# Design review of a minibinder against Coprinopsis cinerea galectin-1

Target, galectin-1 from Coprinopsis cinerea: MLYHLFVNNQIKLQDDFKAEAVATIRSSVFNSKGGTTVFNFLSAGENILLHISIRPGENAIVFNSRTKGGAWGPEERVPYAGKFKGPNPSITVLDHGDRFQILFDNATAIYYTKRIKENAAAIAYSAENSLFSSPVTVDIHGLLPPLPPA

Starting design, a 74-residue minibinder: SFEREFRRFVRRARARLREVARRYGISSSKAKRLARILKIFLEYKIRQGRKRGLNVERDPEAREFLRLIERVLQ

Co-folded model of the target and the binder:
Amino acid sequence: MLYHLFVNNQIKLQDDFKAEAVATIRSSVFNSKGGTTVFNFLSAGENILLHISIRPGENAIVFNSRTKGGAWGPEERVPYAGKFKGPNPSITVLDHGDRFQILFDNATAIYYTKRIKENAAAIAYSAENSLFSSPVTVDIHGLLPPLPPA
Amino acid sequence: SFEREFRRFVRRARARLREVARRYGISSSKAKRLARILKIFLEYKIRQGRKRGLNVERDPEAREFLRLIERVLQ
Repeated sequence: MLYHLFVNNQIKLQDDFKAEAVATIRSSVFNSKGGTTVFNFLSAGENILLHISIRPGENAIVFNSRTKGGAWGPEERVPYAGKFKGPNPSITVLDHGDRFQILFDNATAIYYTKRIKENAAAIAYSAENSLFSSPVTVDIHGLLPPLPPA
Repeated sequence: SFEREFRRFVRRARARLREVARRYGISSSKAKRLARILKIFLEYKIRQGRKRGLNVERDPEAREFLRLIERVLQ
């Protein structure tokens, strides 16, 4: 399923993003002068299951989770430098059930252990001066067919 | 159990890849993209099995699935 996600907007997913699914976010540009750029994977109840905050000014990409109205958990960080090689950056998120595997430009950056055990129903994109295009494309695939009934 | 879920994944993934390969061709870009994704998931589950002292890649259906992936990616 292919979506167009505009900056400071969100997309509602047709089917929940869950174990054995992949989301690939692709940009048509790389604005190397861009600032903090955020993607959130959200549950139907608006819990932030996976927060990806790309912070060039801190040389960090920050991962976290939060229930709606709740406090952020402890941050997990990787360096920003060298993660995107332009001109068409990509972010890939694989849902392994227990962890998200997150790739930048097709290289694994982190395995993020799930803190909120829910499926994602939406993806949000936020930035004041984005590193990426508006829209980015979001391609969700790899959902497996259900097994026949017993 | 981890083994039950692993076998379930293999059956579903193998059936899906066969369907895509039949519909679009074994050398199609759709089949190759799916095979690359499924290989990532398969390798992850094999590593998780090894952490549990299991060698789930020895399952005959898992070995057949890996061979199918290799054929598609050839």

The site spanned a face of the target's strands, the neighbouring loop at H96 and D98, and a C-terminal tail rich in leucine and proline. Binder helix 2 lay across the strands, over target V22 and L94 and out toward R99 and Y111. Binder helix 1 met the tail around target L144, and both helices reached target E20.

None of these binders was made or assayed, so all structures and binding effects are computed predictions. Each trial altered the best design so far, called the baseline, and was compared with it.

## Helix 2 over the strands, helix 1 against the tail

Introduced into the binder, I37L improved the predicted affinity. The isoleucine, on helix 2, had rested against target V22. Leucine held that contact and also reached target L143, probably because branching farther from the backbone placed its methyl groups better on this hydrophobic surface. The substitution entered the baseline.

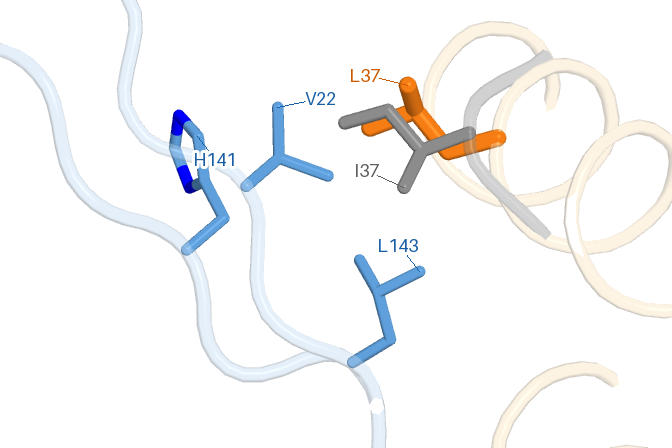
Binder I37L beside target V22, H141 and L143, with the old side chain in gray, the new one in orange and target residues in blue. Throughout, dashed lines are the polar contacts of just the one model drawn; the text follows the consensus of the predictions, so the two can differ.

With A13W in place, the binder was predicted to fall far short of the baseline. The helix 1 alanine had only grazed target L144, whereas tryptophan pressed against target E20, L143 and L144 and hydrogen-bonded to E20. Its neighbours rearranged: binder R16 gained tail contacts, but binder F9 and R12 came off L144. The large ring may have crowded a space that was already well used, and alanine stayed.

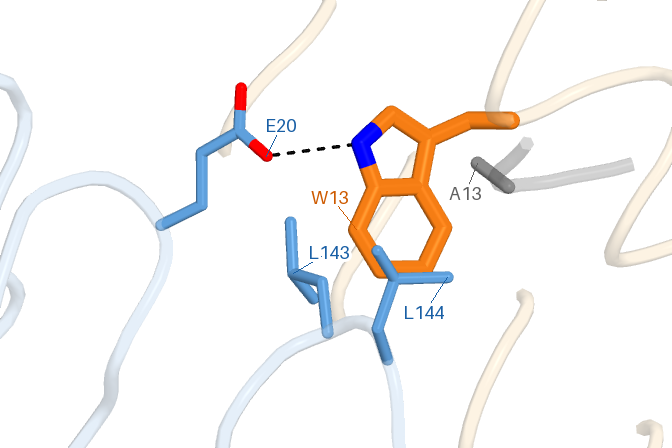
Binder A13W with target E20, L143 and L144.

The helix 2 pair Y44E/K45F lowered the computed affinity sharply. Binder Y44 had lain against target H96, D98, R99 and Y111, hydrogen-bonding to D98 and R99, while binder K45 had formed a salt bridge with target E20. The variant could not be placed reliably on the target and was dropped. Losing the ring, the charge pair or both could have been responsible.

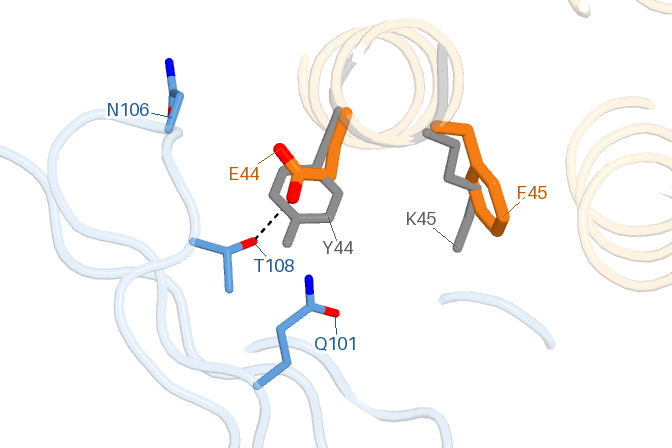
Binder Y44E/K45F, with the old binder laid onto the new pose and target Q101, N106 and T108 drawn.

Substituting V56I/F65L weakened the predicted binding. Binder position 56 sat in a loop and position 65 in helix 3, and neither touched the target consistently before or after. The contacts did not explain the loss, although an effect on the binder's own packing was possible. Neither substitution was kept.

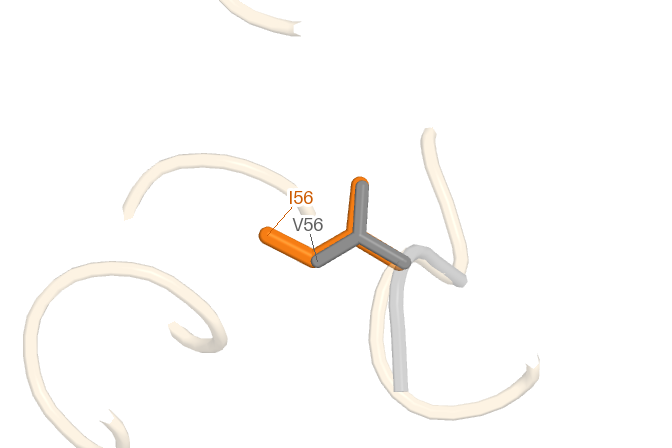
Binder V56I, with no target residue close enough to be drawn.

Carrying F9A, the binder underperformed the baseline by a wide margin in the prediction. The phenylalanine on helix 1 had spanned target E20 and L144, while alanine only brushed L144. Binder L37 also lost target L143, and binder R12 lost its hydrogen bond to the backbone of target P145. New contacts elsewhere did not compensate, suggesting that the ring helped seat both helices against the tail. F9 was retained.

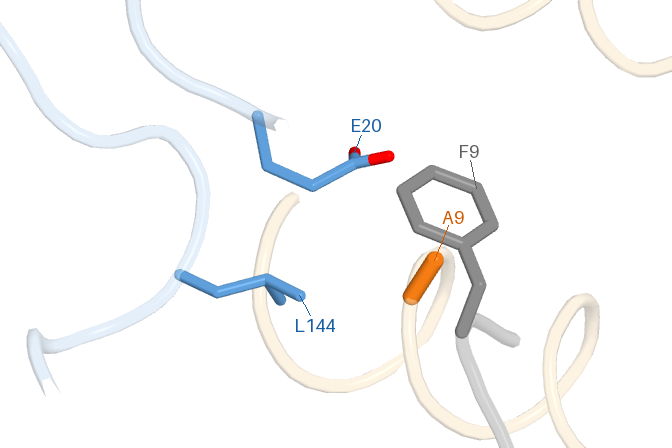
Binder F9A with target E20 and L144.

## The strand face, from target N106 to Y111

R36F/I40N, on helix 2, raised the predicted affinity. Binder R36 had lacked a stable partner on the target, whereas phenylalanine settled onto target L103 and N106. Asparagine preserved the isoleucine's contact with target L94 and added packing and a hydrogen bond to target Q101. Nearby, binder R33 gained hydrogen bonds to target T24 and T92. Covering a leucine with a ring and pairing an amide with a glutamine were both plausible gains, but this trial could not separate them. Both substitutions joined the baseline.

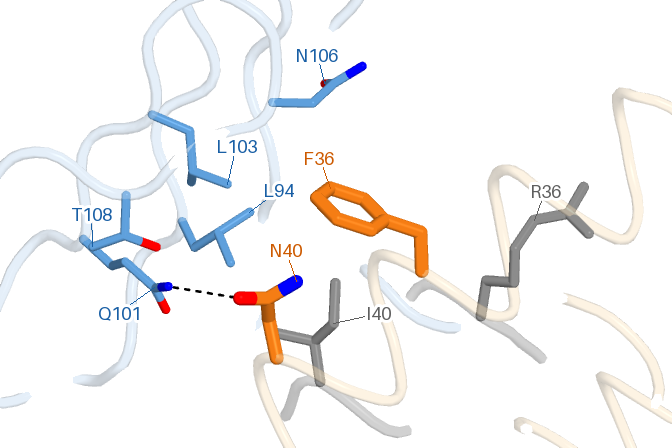
Binder R36F/I40N with target L94, Q101, L103, N106 and T108.

Introduced together into helix 2, R33W/I46V conserved the modelled affinity. Binder R33 had hydrogen-bonded to target T24, T92 and N106, but close to the positive charge of target R26. Tryptophan simply leaned on N106, so relief from repulsion may have offset the lost bonds. Binder position 46 made no lasting target contact with either side chain. The baseline stood.

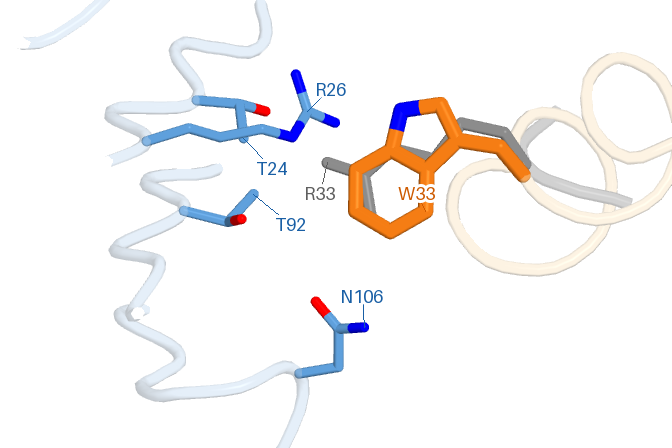
Binder R33W, from the R33W/I46V pair, with target T24, R26, T92 and N106.

With Y44F in helix 2, the binder was expected to match the baseline. Phenylalanine gave up the tyrosine's hydrogen bonds to target D98 and R99 but remained nestled against target H96, R99 and Y111. This suggested that the ring supplied most of the position's value and that the hydroxyl was dispensable. With no gain from the change, tyrosine stayed.

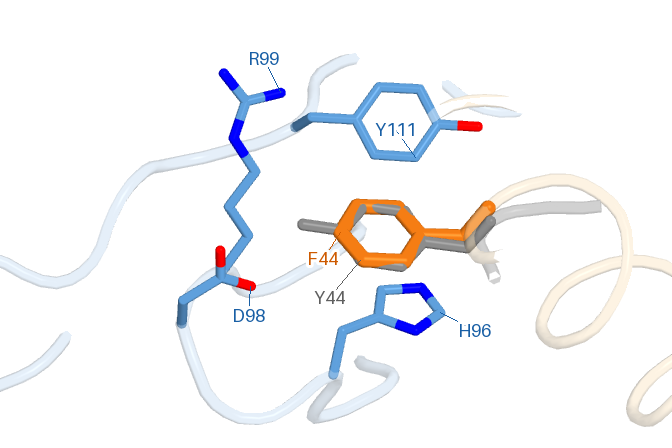
Binder Y44F with target H96, D98, R99 and Y111.

R33W on its own left the predicted affinity about the same. Again the binder exchanged hydrogen bonds to target T24, T92 and N106 for ring packing on N106, and shed the charge near target R26. The earlier pair was therefore unlikely to have hidden a benefit cancelled by I46V. Tryptophan was not adopted.

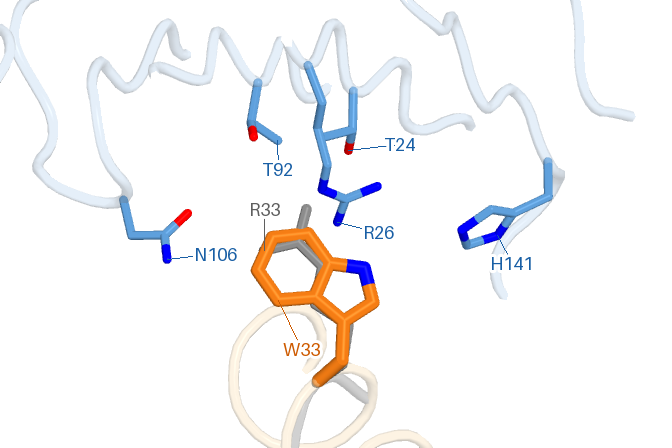
Binder R33W alone, with target T24, R26, T92, N106 and H141.

## The target's tail and the patch around V22 and L94

Placed in helix 2, L38I gave a better computed affinity. Leucine had touched only target L143, while isoleucine reached both L143 and L144. Elsewhere, binder F9 regained target E20, binder V20 met target L147, and binder R47 lay against target Y111. Because the side chains are isomers, the gain probably came from shape, here with the opposite branching preference to binder position 37. I38 was carried forward.

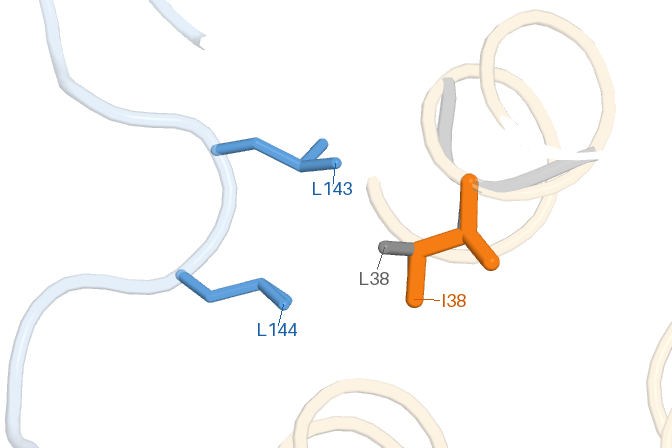
Binder L38I with target L143 and L144.

With E19L on helix 1, predicted binding stayed level with the baseline. The glutamate had lain alongside target L147, yet the more hydrophobic leucine found no consistent contact. Binder R16 and V20 also lost L147, while binder A15 picked it up. This stretch of tail seemed able to rest against the helix in different ways at little cost. The substitution was set aside.

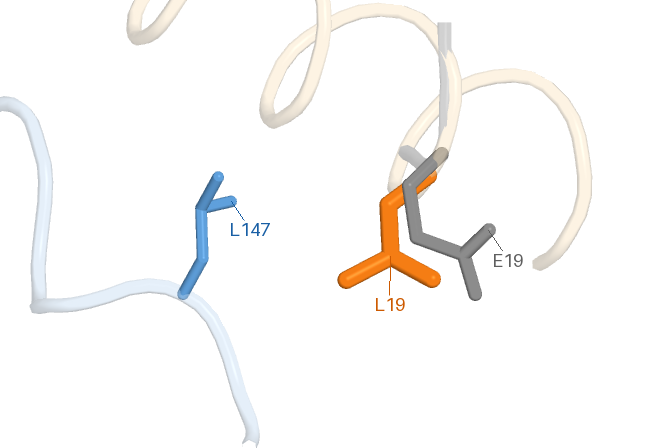
Binder E19L with target L147.

F41Y kept the modelled affinity essentially unchanged. Binder F41 sat centrally on helix 2, against target E20, V22, L94, H96 and L143. Tyrosine preserved all of this, touched target D95 and hydrogen-bonded to the backbones of target A21 and D95. Those bonds may only have repaid the cost of taking a hydroxyl out of water. The baseline kept phenylalanine.

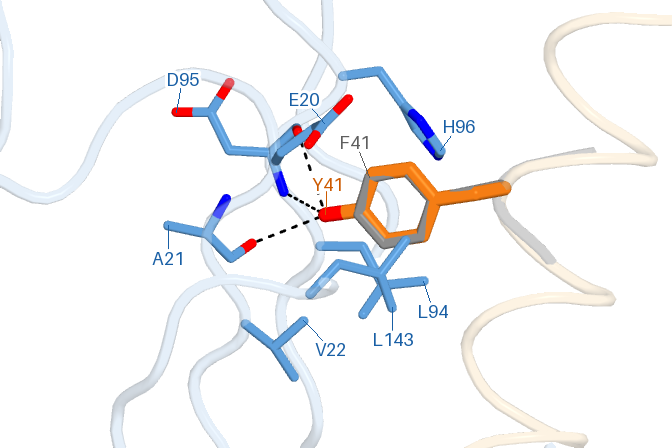
Binder F41Y with target E20, A21, V22, L94, D95, H96 and L143.

Introduced into the same helix, L37N/F41I severely compromised the predicted affinity. Asparagine still touched target V22, as leucine had, but offered a polar amide to a nonpolar side chain. Isoleucine retained target L94, H96 and L143 without the ring's reach to E20 and V22. Poorer hydrophobic cover of V22 was a likely cause, though neither substitution was tried alone. Both were discarded.

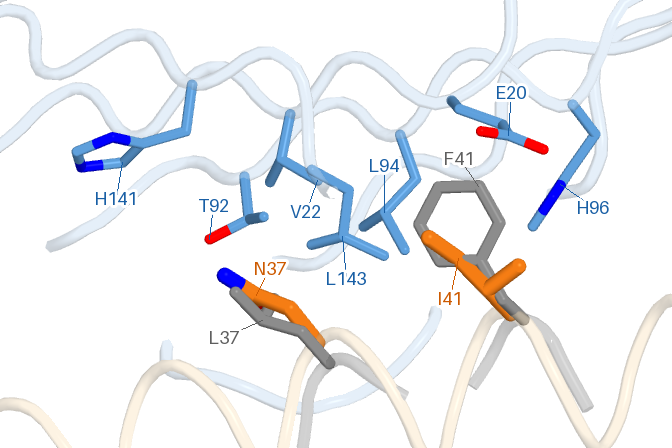
Binder L37N/F41I with target residues including E20, V22, L94, H96 and L143.

## Polar contacts around the hydrophobic centre

With Y44T in place, the binder was predicted to bind far more weakly than the baseline. The helix 2 tyrosine had fitted against target H96, R99 and Y111 and hydrogen-bonded to target D98. With threonine, no dependable binding arrangement emerged. Since phenylalanine had been tolerated and the pair containing Y44E had not, the aromatic ring appeared to be the feature that mattered. Y44 remained.

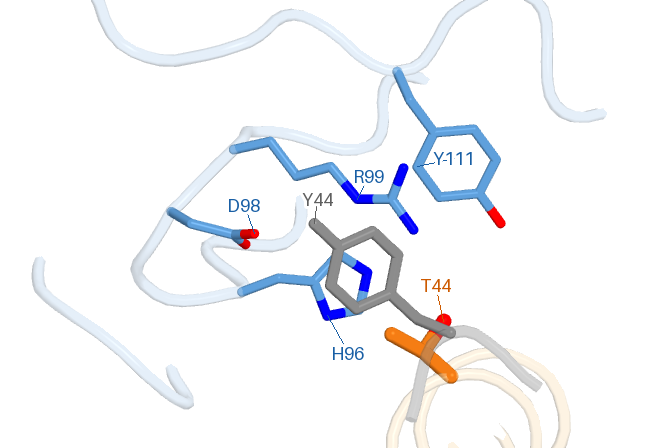
Binder Y44T with target H96, D98, R99 and Y111.

R33S/F36Y, on helix 2, reduced the computed affinity. Serine lost the arginine's hydrogen bonds to target T24, T92 and N106 and made no stable contact instead. Tyrosine kept the ring's packing on target L103 and N106 and added a hydrogen bond to the N106 backbone. R33W had surrendered the same bonds harmlessly, so the cost may have come from leaving position 33 without any contact, or from the new hydroxyl at 36. The pair was not kept.

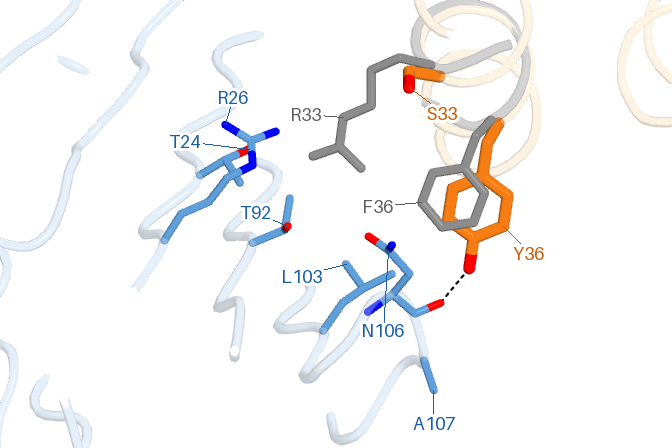
Binder R33S/F36Y with target T24, R26, T92, L103, N106 and A107.

Substituting R23V in helix 1 preserved the expected affinity. The arginine had rested on target L147 and hydrogen-bonded to the backbone of target P148, and valine did neither. Binder R16 also lost contacts with target P145 and L147, while binder R12 gained a bond to the backbone of target L144. As with E19L, individual contacts on the outer tail seemed to count for little. The baseline was unchanged.

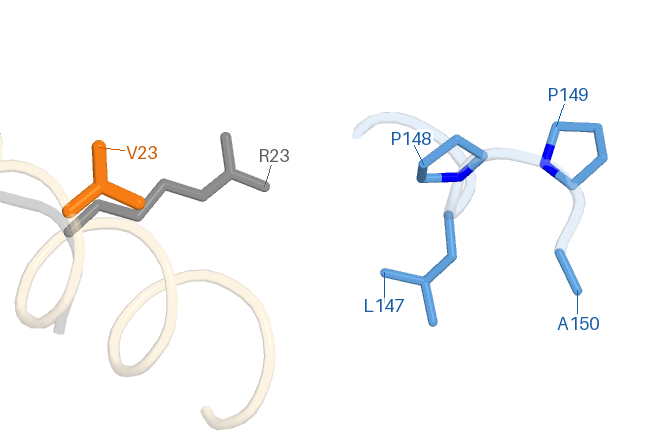
Binder R23V with target L147, P148, P149 and A150.

Bearing N40T on helix 2, the binder fell slightly behind the baseline in predicted binding. Threonine maintained contact with target L94 but lacked the hydrogen bond to target Q101. Among other shifts, binder R47 lost its bond to target Y111 and approached the like-charged target R99. The small decline was consistent with a modest contribution from the longer amide reaching Q101, and asparagine stayed.

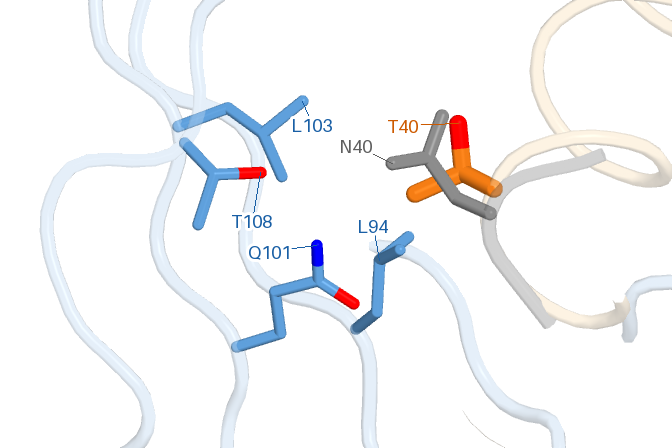
Binder N40T with target L94, Q101, L103 and T108.

R12I/I38L lowered the predicted affinity. On helix 1, isoleucine kept the arginine's contact with target L144 and added target P145, but forfeited the salt bridge to target E20. On helix 2, the return to leucine kept target L143 and lost L144. That reversal undid an earlier gain and might alone have explained the decline, so the value of the salt bridge remained unsettled. Neither substitution was adopted.

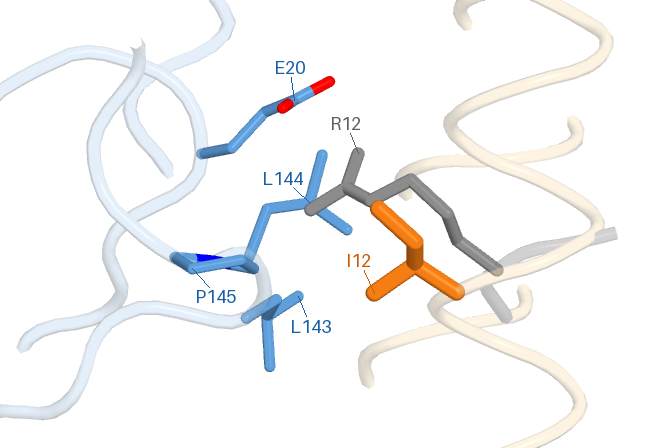
Binder R12I with target E20, L143, L144 and P145.

## The whole interface

The best design carried R36F/I37L/L38I/I40N, all on helix 2. It was predicted to bind far better than the starting design, and its interface was modelled with confidence.

Its sequence: SFEREFRRFVRRARARLREVARRYGISSSKAKRLAFLIKNFLEYKIRQGRKRGLNVERDPEAREFLRLIERVLQ

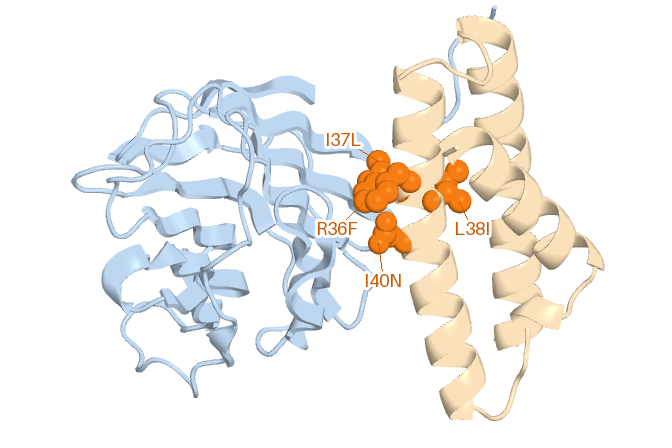
The whole final complex, with the target in pale blue, the binder in pale orange and the side chains that differ from the start as orange spheres.

The predictions favored a binder with aromatic anchors and closely fitted aliphatic side chains between them. The clearest needs were a ring at binder position 44, either tyrosine or phenylalanine, against target H96, R99 and Y111, and a phenylalanine at binder position 9 against target E20 and L144. In the centre they favored binder L37 over target V22, binder I38 against target L143 and L144, and phenylalanine or tyrosine at binder position 41, although that ring was only ever removed as part of a pair. Binder F36 over target L103 and binder N40 bonded to target Q101 were favored together.

The predictions argued against replacing the anchor rings with small side chains, putting a bulky residue at binder position 13, or combining a polar residue at 37 with a smaller one at 41. Even conservative substitutions away from the interface could carry a cost. Binder positions 19 and 23 tolerated the changes tried, and position 33 accepted arginine or tryptophan. Extra hydrogen bonds did not reliably raise the computed affinity, so the first priority against this target appeared to be hydrophobic side chains of suitable size and branching, covering the strand face and the leucines at the base of the tail.